# A Nanobody Against a Selenomonadaceae Sensory Transduction Regulator

The starting design was a 113-residue nanobody that laid its binding loops, chiefly CDR1 and CDR3, across a mostly helical face of a bacterial sensory transduction regulator from Selenomonadaceae.

Target sequence: MGLFDGFSGSEDGLKNSAFEAIKAELDKQDMKYGEDMSEDGEDHIIRMRQQLDNGSVVSIAIVVTENGDTNDFIKIKYFGLVRLEENSDRIAFIEKLNEWNSAYRYVKFAIDDEQDVVVDIDLPLDLHVGVFQAENFMAMVGVGLQVLEEVYPALMKLRWA

Starting binder: QVQLQESGGGLVQAGGSLRLSCAASGNTRYIFWMGWYRQAPGKEREFVAAIGRGGGTNYADSVKGRFTISRDNAKNTVYLQMNSLKPEDTAVYYCASNLGLYWGQGTQVTVSS

Modelled complex:
């Protein structure tokens, strides 16, 4: 069962958006979130924060692009993890992120332009004939959080080494 | 870390019933999806049924009307009630969390004709 498997098209002739479906599922699960829009108005954004087992807080942005063309997608970005400084061992970070990119399906680790370590999950929307299934989407949110739980101690070790 | 433990498999006569259980332990806070897959000898693993934390269910066409998935959030456990079993349901049944991030060890179900 994939994210979009097993679902026929809209039955009412007006399609529910993935953005609205995600919000409905978050509401159903009593999860707190904020809403926003990209500066160019092309993307809807859901922002959340989740606490890891050690008490640290991870920020999550879910970016939904639903313009009805081949560049439609959802990005789940996990950020606020760790920022590299000028005295950080950048090569050690890059080698560890490469190791994790090879070890974990679905997630992409990177160092962004602000020198923050981020995790992304990118999901194209235009490759499926079915309607978006928010429950399967939430499983992908969970994948990112569980991967972070596994790697976070090593990230902290790298940061303070 | 998440550990998944299946139970409830066994040998049953065609037309009979079994109830499988999958108990999750460890860091279960971020499990938003649990499901069952099955694999018969010489065949690819195939989807059977799934349930989201919000309660939504989905079933493979081959089991609709015969199998029911349910959950007990207090026990972090999902159940697969399998009724009207057929010999072609014979397989190892695997529990999975978050679309296969974690897997259980499998439990054998054998349906005799």
């Amino acid at each position: 069962m994939g994210l979009f498997d097993g679902f026929s098209g809209s039955e009412d002739g007006l399609k529910n958006s993935a953005f609205e479906a995600i919000k409905a599922e978050l509401d159903k699960q009593d999860m707190k979130y904020g809403e926003d829009m990209s500066e160019d108005g092309e993307d809807h954004i859901i922002r959340m924060r989740q606490q890891l087992d050690n008490g640290s807080v991870v920020s999550i942005a879910i970016v939904v692009t639903e313009n009805g063309d081949t560049n439609d997608f959802i990005k789940i970005k996990y950020f606020g993890l760790v920022r590299l400084e000028e005295n950080s061992d950048r090569i050690a970070f890059i080698e560890k992120l490469n190791e994790w990119n090879s070890a974990y399906r679905y997630v992409k680790f990177a160092i962004d332009d602000e020198q923050d370590v981020v995790v992304d999950i990118d999901l194209p929307l235009d490759l499926h004939v079915g309607v978006f299934q928010a429950e399967n989407f939430m499983a992908m949110v969970g994948v990112g959080l569980q991967v972070l739980e596994e790697v976070y101690p090593a990230l902290m070790k790298l940061r303070w080494a | 870390q998440v550990q998944l433990q299946e139970s409830g498999g066994g040998l049953v006569q065609a037309g009979g019933s079994l109830r499988l259980s999958c108990a999750a332990s460890g860091n279960t806070r971020y499990i938003f999806w649990m499901g069952w897959y099955r694999q018969a000898p010489g065949k690819e693993r195939e989807f059977v049924a799934a349930i989201g934390r919000g309660g939504g269910t989905n079933y493979a066409d081959s089991v609709k009307g015969r199998f029911t998935i349910s959950r007990d959030n207090a026990k972090n456990t999902v159940y697969l009630q399998m009724n009207s079993l057929k010999p072609e349901d014979t397989a190892v049944y695997y529990c999975a969390s978050n679309l296969g991030l974690y897997w259980g060890q499998g439990t054998q179900v054998t349906v005799s004709s």

Residues are numbered sequentially along each chain, not by an antibody scheme. The binder's Tyr30, Phe32, Trp33 and CDR3 followed the target helix running from Glu135 to Glu150, while its Arg29 reached target Asp53 and Glu149. All structures and binding effects came from computation, not measurement. Each step altered the template, meaning the best design up to that point.

## CDR2 and the helix contacts

The first step, G52N, showed a large loss of predicted affinity relative to the template. Binder Gly52 had only grazed target Glu135, and the variant could not be placed reliably on the target. The loop may have lacked room for asparagine, or needed the backbone freedom of glycine.

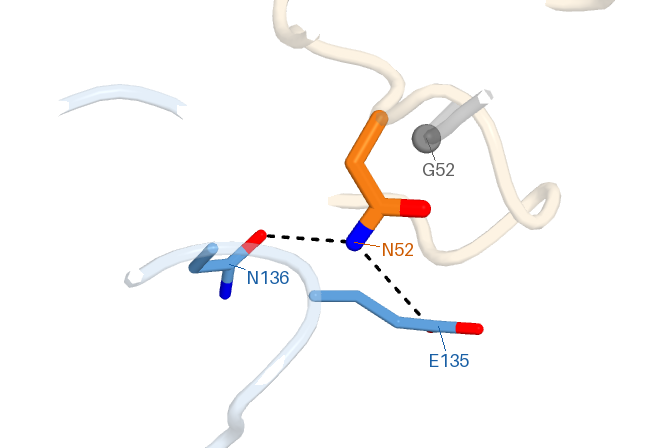
G52N near target Glu135 and Asn136, with the old side chain gray, the new one orange and target residues blue. Only one of the repeated predictions is pictured each time, with dashes for its possible hydrogen bonds; a bond that most other predictions lack is treated as absent in the text.

Y30H+N98M made the binder bind far worse in the prediction. Its Tyr30 had hydrogen-bonded to the backbone of target Gln51 and rested against Leu145, Gln146 and Glu149, while its Asn98 had hydrogen-bonded to target Gln146. With a smaller ring at one site and no amide at the other, no dependable pose emerged. Either substitution could have been responsible.

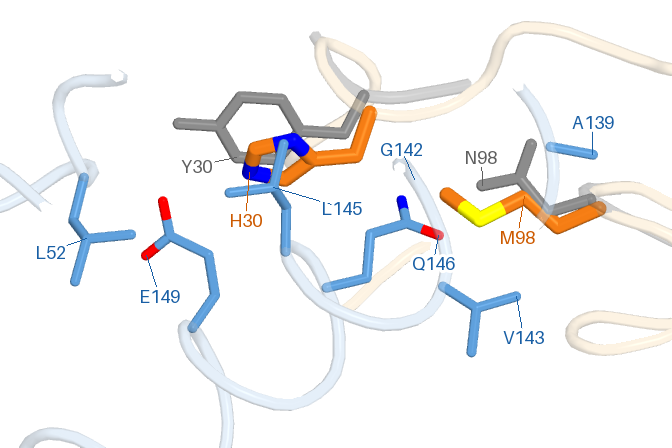
Y30H+N98M overlaid on the template's pose, beside target Ala139, Leu145, Gln146 and Glu149.

## The ends of the CDR1 contact patch

R29F was predicted to be strongly destabilizing for binding. Binder Arg29 had formed salt bridges with target Asp53 and Glu149 and a hydrogen bond to the Gln51 backbone. Phenylalanine has neither a charge nor a side-chain donor, which probably explains why its binding mode remained uncertain.

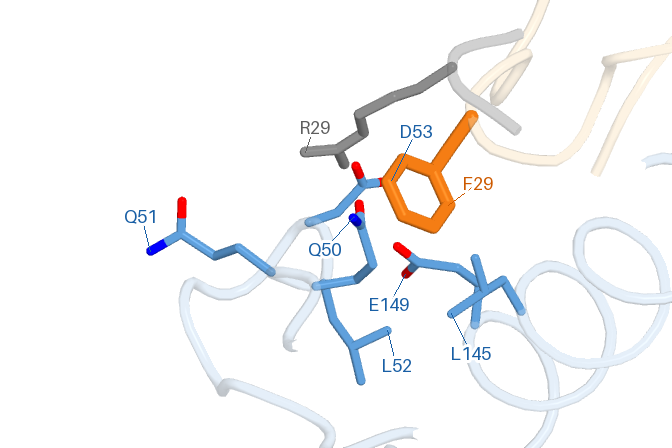
R29F overlaid on the template's pose, beside target Gln51, Asp53 and Glu149.

Compared with the template, the binder carrying W33L showed a gain in predicted affinity. Leucine gave up tryptophan's hydrogen bond to target Asn136 but lay against Glu135 as well as Asn136 and Ala139. Binder Tyr30 also gained contact with target Gln50 and a hydrogen bond to Glu149, suggesting that the smaller side chain let the loop settle more favorably. This variant became the template.

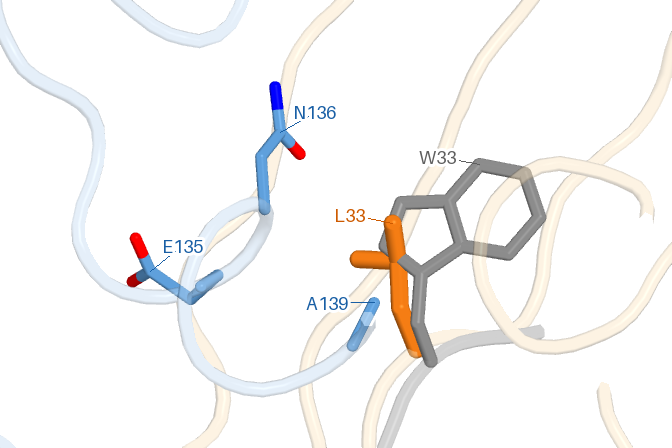
W33L against target Glu135, Asn136 and Ala139.

## Around target Glu135 and Asn136

G56Q made modelled binding worse. Binder Gly56 had scarcely reached target Lys28 and Glu135, whereas glutamine leaned on Phe7 and Glu135. Elsewhere, binder Tyr30 gained contact with target Gly142, but binder Leu99 lost target Asn136. The added bulk may have shifted the binder's seating.

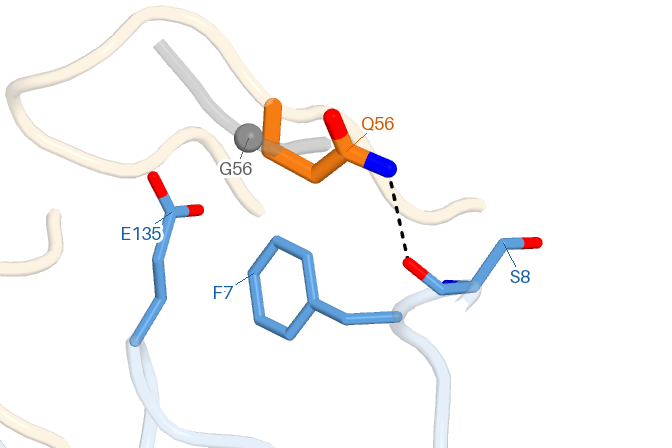
G56Q beside target Phe7, Ser8 and Glu135.

L33W+N58K was computed to be highly destabilizing. The restored tryptophan hydrogen-bonded to the backbone of target Glu135, but lysine forfeited the bond between binder Asn58 and target Gln133. Although the CDR2 backbone gained bonds to target Glu135, binder Arg29 lost its salt bridge to target Glu149, and CDR3 lost some packing. The new hydrogen bonds apparently did not repay these losses.

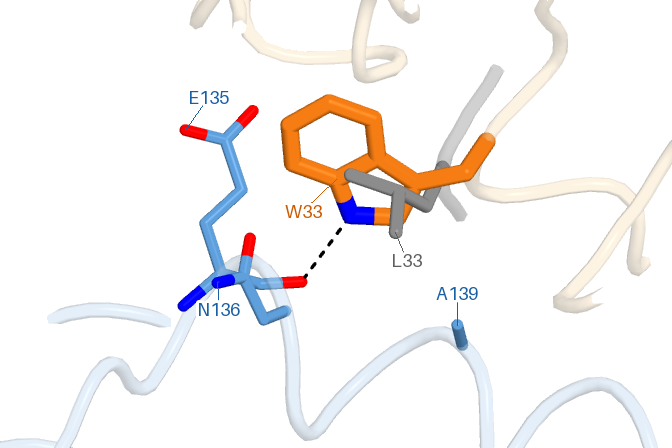
L33W beside target Glu135, Asn136 and Ala139.

## CDR3 along the helix

The binder carrying N58T+N98Q showed a steep fall in expected affinity. Threonine lost the hydrogen bond to target Gln133, and the longer glutamine met target Gly142 where asparagine had met Ala139. Binder Leu99 also left target Asn136. The two substitutions' effects could not be separated.

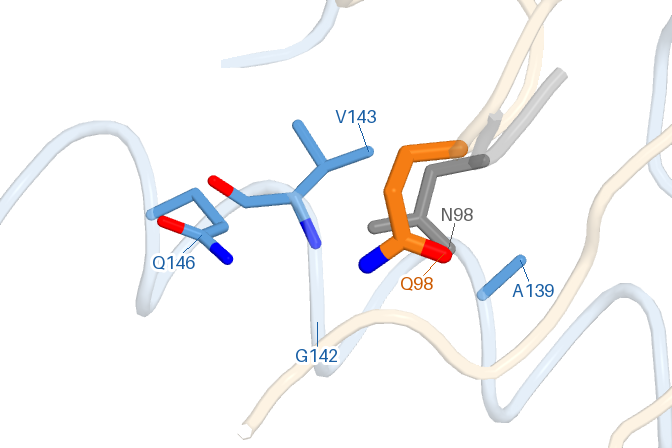
N98Q beside target Ala139, Gly142, Val143 and Gln146.

N98S+Y102V made predicted binding much weaker. Serine exchanged packing against target Ala139 for a hydrogen bond to Gln146, while valine failed to keep tyrosine's contact with Gln146. Binder Leu99 again lost target Asn136. Together, the shorter side chains seemed to cover the helix less well.

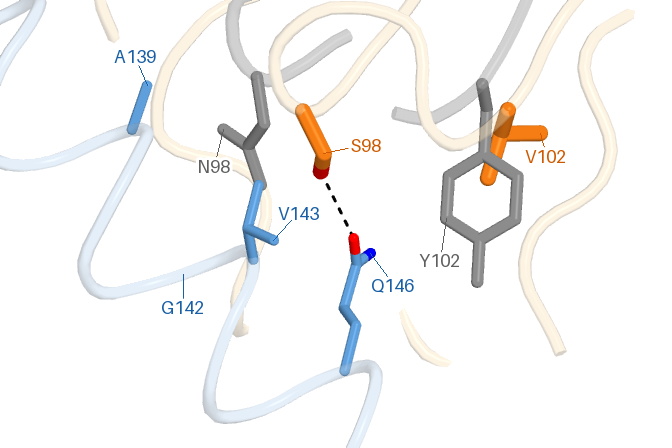
N98S+Y102V near target Ala139, Gly142, Val143 and Gln146.

## The CDR1 side chains

L33F was strongly destabilizing in the modelled complex. Phenylalanine kept leucine's contacts and added target Met1, yet binder Leu99 parted from target Asn136. A rigid aromatic ring may have fitted this site less well than leucine, although the contacts alone did not explain so large a loss.

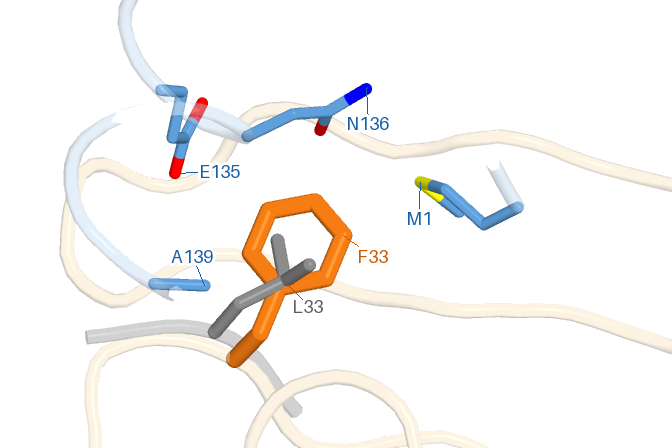
L33F among target Met1, Glu135, Asn136 and Ala139.

Relative to the template, R29Y showed a large drop in computed affinity. Tyrosine hydrogen-bonded to target Asp53, but the salt bridges and the bond to the Gln51 backbone disappeared. Taken with R29F, this suggested that the acidic patch favored arginine's charge and reach.

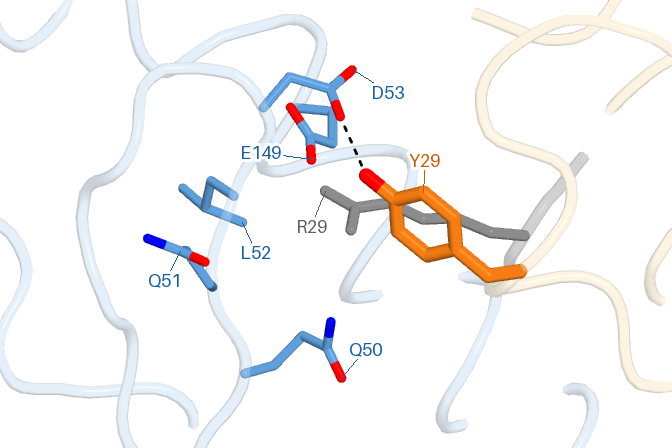
R29Y facing target Gln51, Asp53 and Glu149.

N27F+Y30D was predicted to make binding far worse, and no trustworthy pose was obtained. Phenylalanine removed the amide that had bonded to target Asp53. Aspartate replaced the ring lying across target Leu145 and Gln146 with a negative charge that nearby Glu149 would plausibly repel.

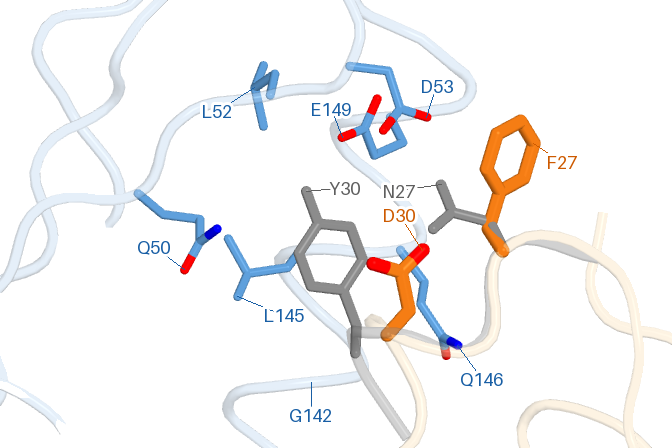
N27F+Y30D overlaid on the template's pose, beside target Asp53, Leu145, Gln146 and Glu149.

F32I+L101Q was computed to be destabilizing. Isoleucine kept target Met138 and gained Ala139 but lost Met31 and Gly142, and binder Arg53 left target Gln29. Glutamine preserved leucine's contacts with target Val143 and Gln146 and added a hydrogen bond to the Val143 backbone. Lost packing may have outweighed that bond. The template still carried only W33L.

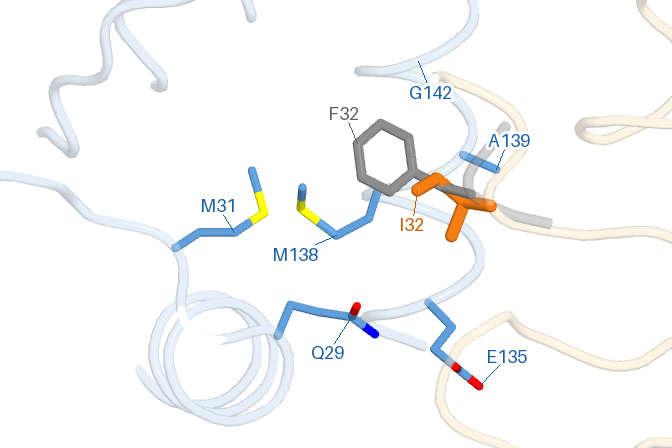
F32I among target Met31, Met138, Ala139 and Gly142.

## The CDR2 and CDR3 margins

The binder carrying N58L showed a gain in predicted affinity and became the template. Leucine surrendered the hydrogen bond to target Gln133 and merely brushed Gln133, Glu135 and Asn136, so the contacts did not account for the improvement. The result did suggest that this bond was dispensable, and that its loss alone had not caused the earlier declines involving Lys58 and Thr58 in the binder.

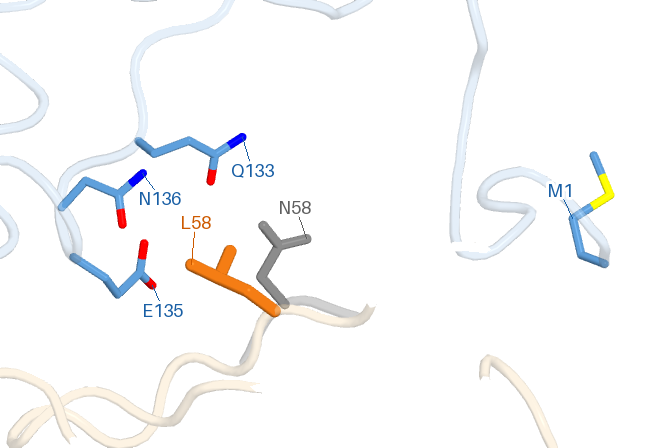
N58L near target Met1, Gln133, Glu135 and Asn136.

G54T+L101F made the binder bind better in the model. Threonine rested against target Lys28 and Gln29, which glycine had hardly reached. Phenylalanine retained target Val143 and Gln146 and extended to Tyr104 and Val147, a largely hydrophobic patch suited to a broad ring. Binder Tyr30 also gained target Gly142. Neither substitution was tested alone, and both entered the template.

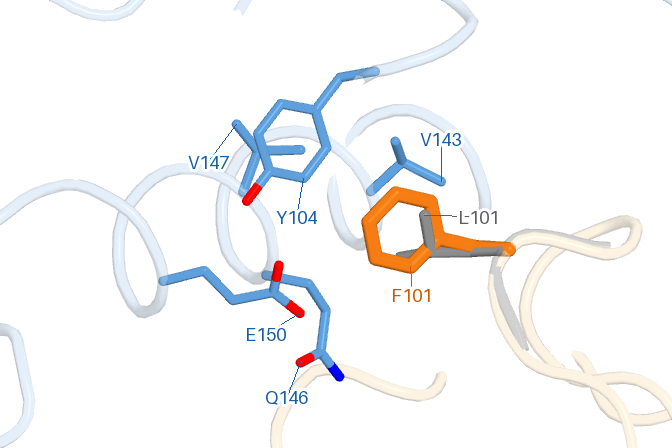
L101F beside target Tyr104, Val143, Gln146 and Val147.

## Side chains facing the helix

F32I on its own was predicted to be strongly destabilizing. Binder Phe32 had spanned target Gln29, Met31, Met138 and Gly142, whereas isoleucine reached only Met138 and Ala139. Binder Ala50 gained contact with target Met1 and binder Arg53 bonded to target Gln29, but these did not compensate. The site seemed to require the ring's reach as well as its hydrophobicity.

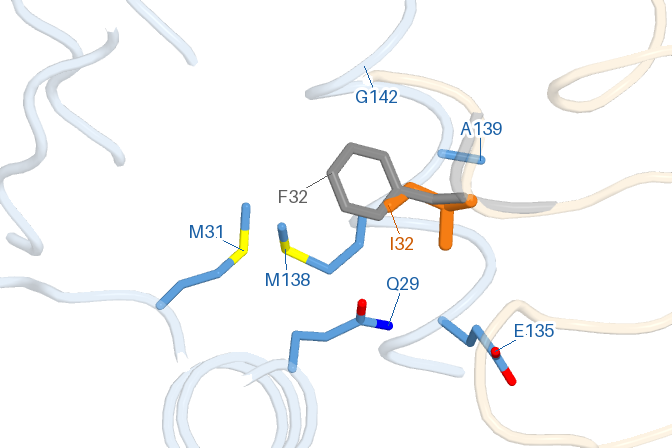
F32I among target Gln29, Met31, Met138, Ala139 and Gly142.

Against the template, L33W showed a loss of computed affinity. Leucine had by now rested only on target Ala139, and tryptophan added Met1, Phe7 and a hydrogen bond to Asn136. As with phenylalanine, wider contact brought no benefit, perhaps because aromatic bulk was costly to accommodate here.

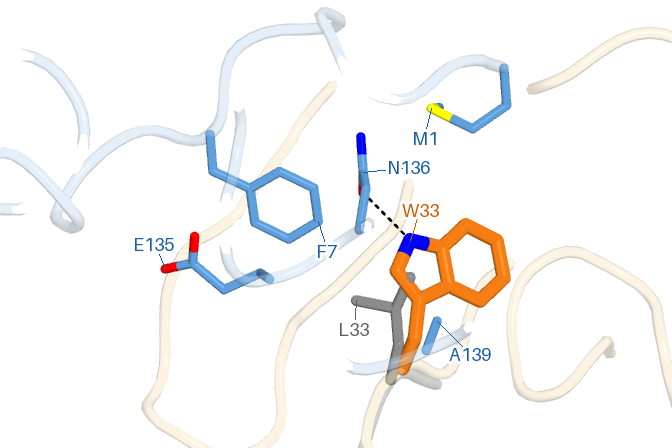
L33W beside target Met1, Phe7, Asn136 and Ala139.

Y102V left predicted binding about the same, and the template was retained. Valine lost tyrosine's hydrogen bond to target Glu150 and only skimmed Gln146, while binder Leu99 lost target Met140. These contacts apparently contributed little. This pointed to N98S as the likelier cause of the loss with N98S+Y102V, although that step used an earlier template.

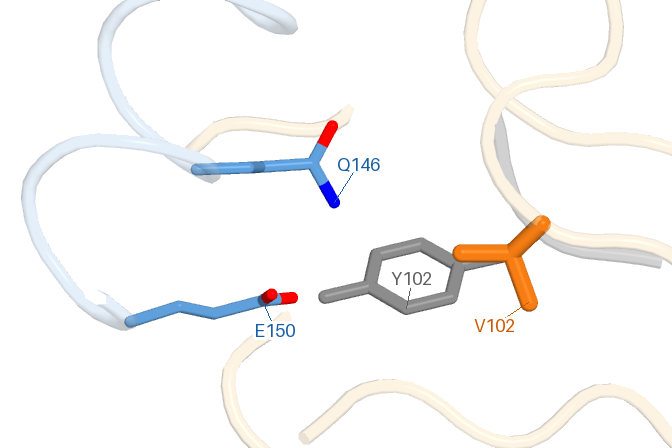
Y102V near target Gln146 and Glu150.

## The interface as a whole

The best design carried W33L+G54T+N58L+L101F. It was predicted to bind far better than the starting nanobody, with a confidently modelled interface.

Final binder: QVQLQESGGGLVQAGGSLRLSCAASGNTRYIFLMGWYRQAPGKEREFVAAIGRTGGTLYADSVKGRFTISRDNAKNTVYLQMNSLKPEDTAVYYCASNLGFYWGQGTQVTVSS

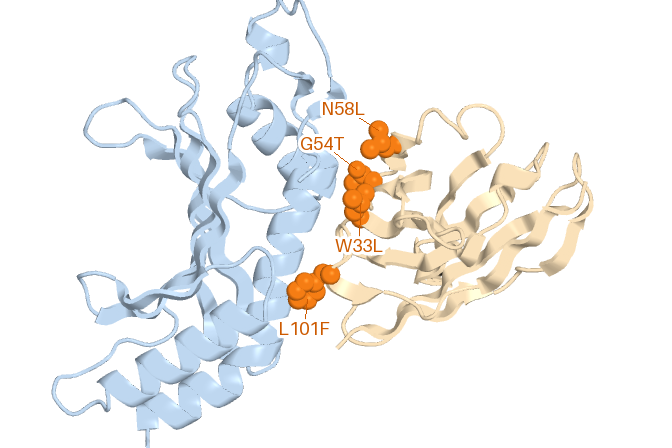
The final complex, with the target pale blue, the binder pale orange and the side chains of W33L+G54T+N58L+L101F as orange spheres.

The predictions favored a binder anchored by CDR1: arginine at position 29 for target Asp53 and Glu149, phenylalanine at 32 to span target Met31 and Met138, and leucine at 33 over target Ala139. Binder Tyr30 and Asn98 also appeared worth keeping along the helix, though each was changed only in pairs. Binder Leu99 covered target Asn136, Ala139 and Met140 but was never varied.

At the margins, the predictions favored leucine at binder position 58 and, jointly, threonine at 54 and phenylalanine at 101, while position 102 tolerated valine. They disfavored aromatic rings at 29 and 33, isoleucine at 32, and amide side chains in place of the glycines at 52 and 56. Apart from the charge pairing at the acidic patch, this surface seemed to reward well-fitted packing more than extra hydrogen bonds.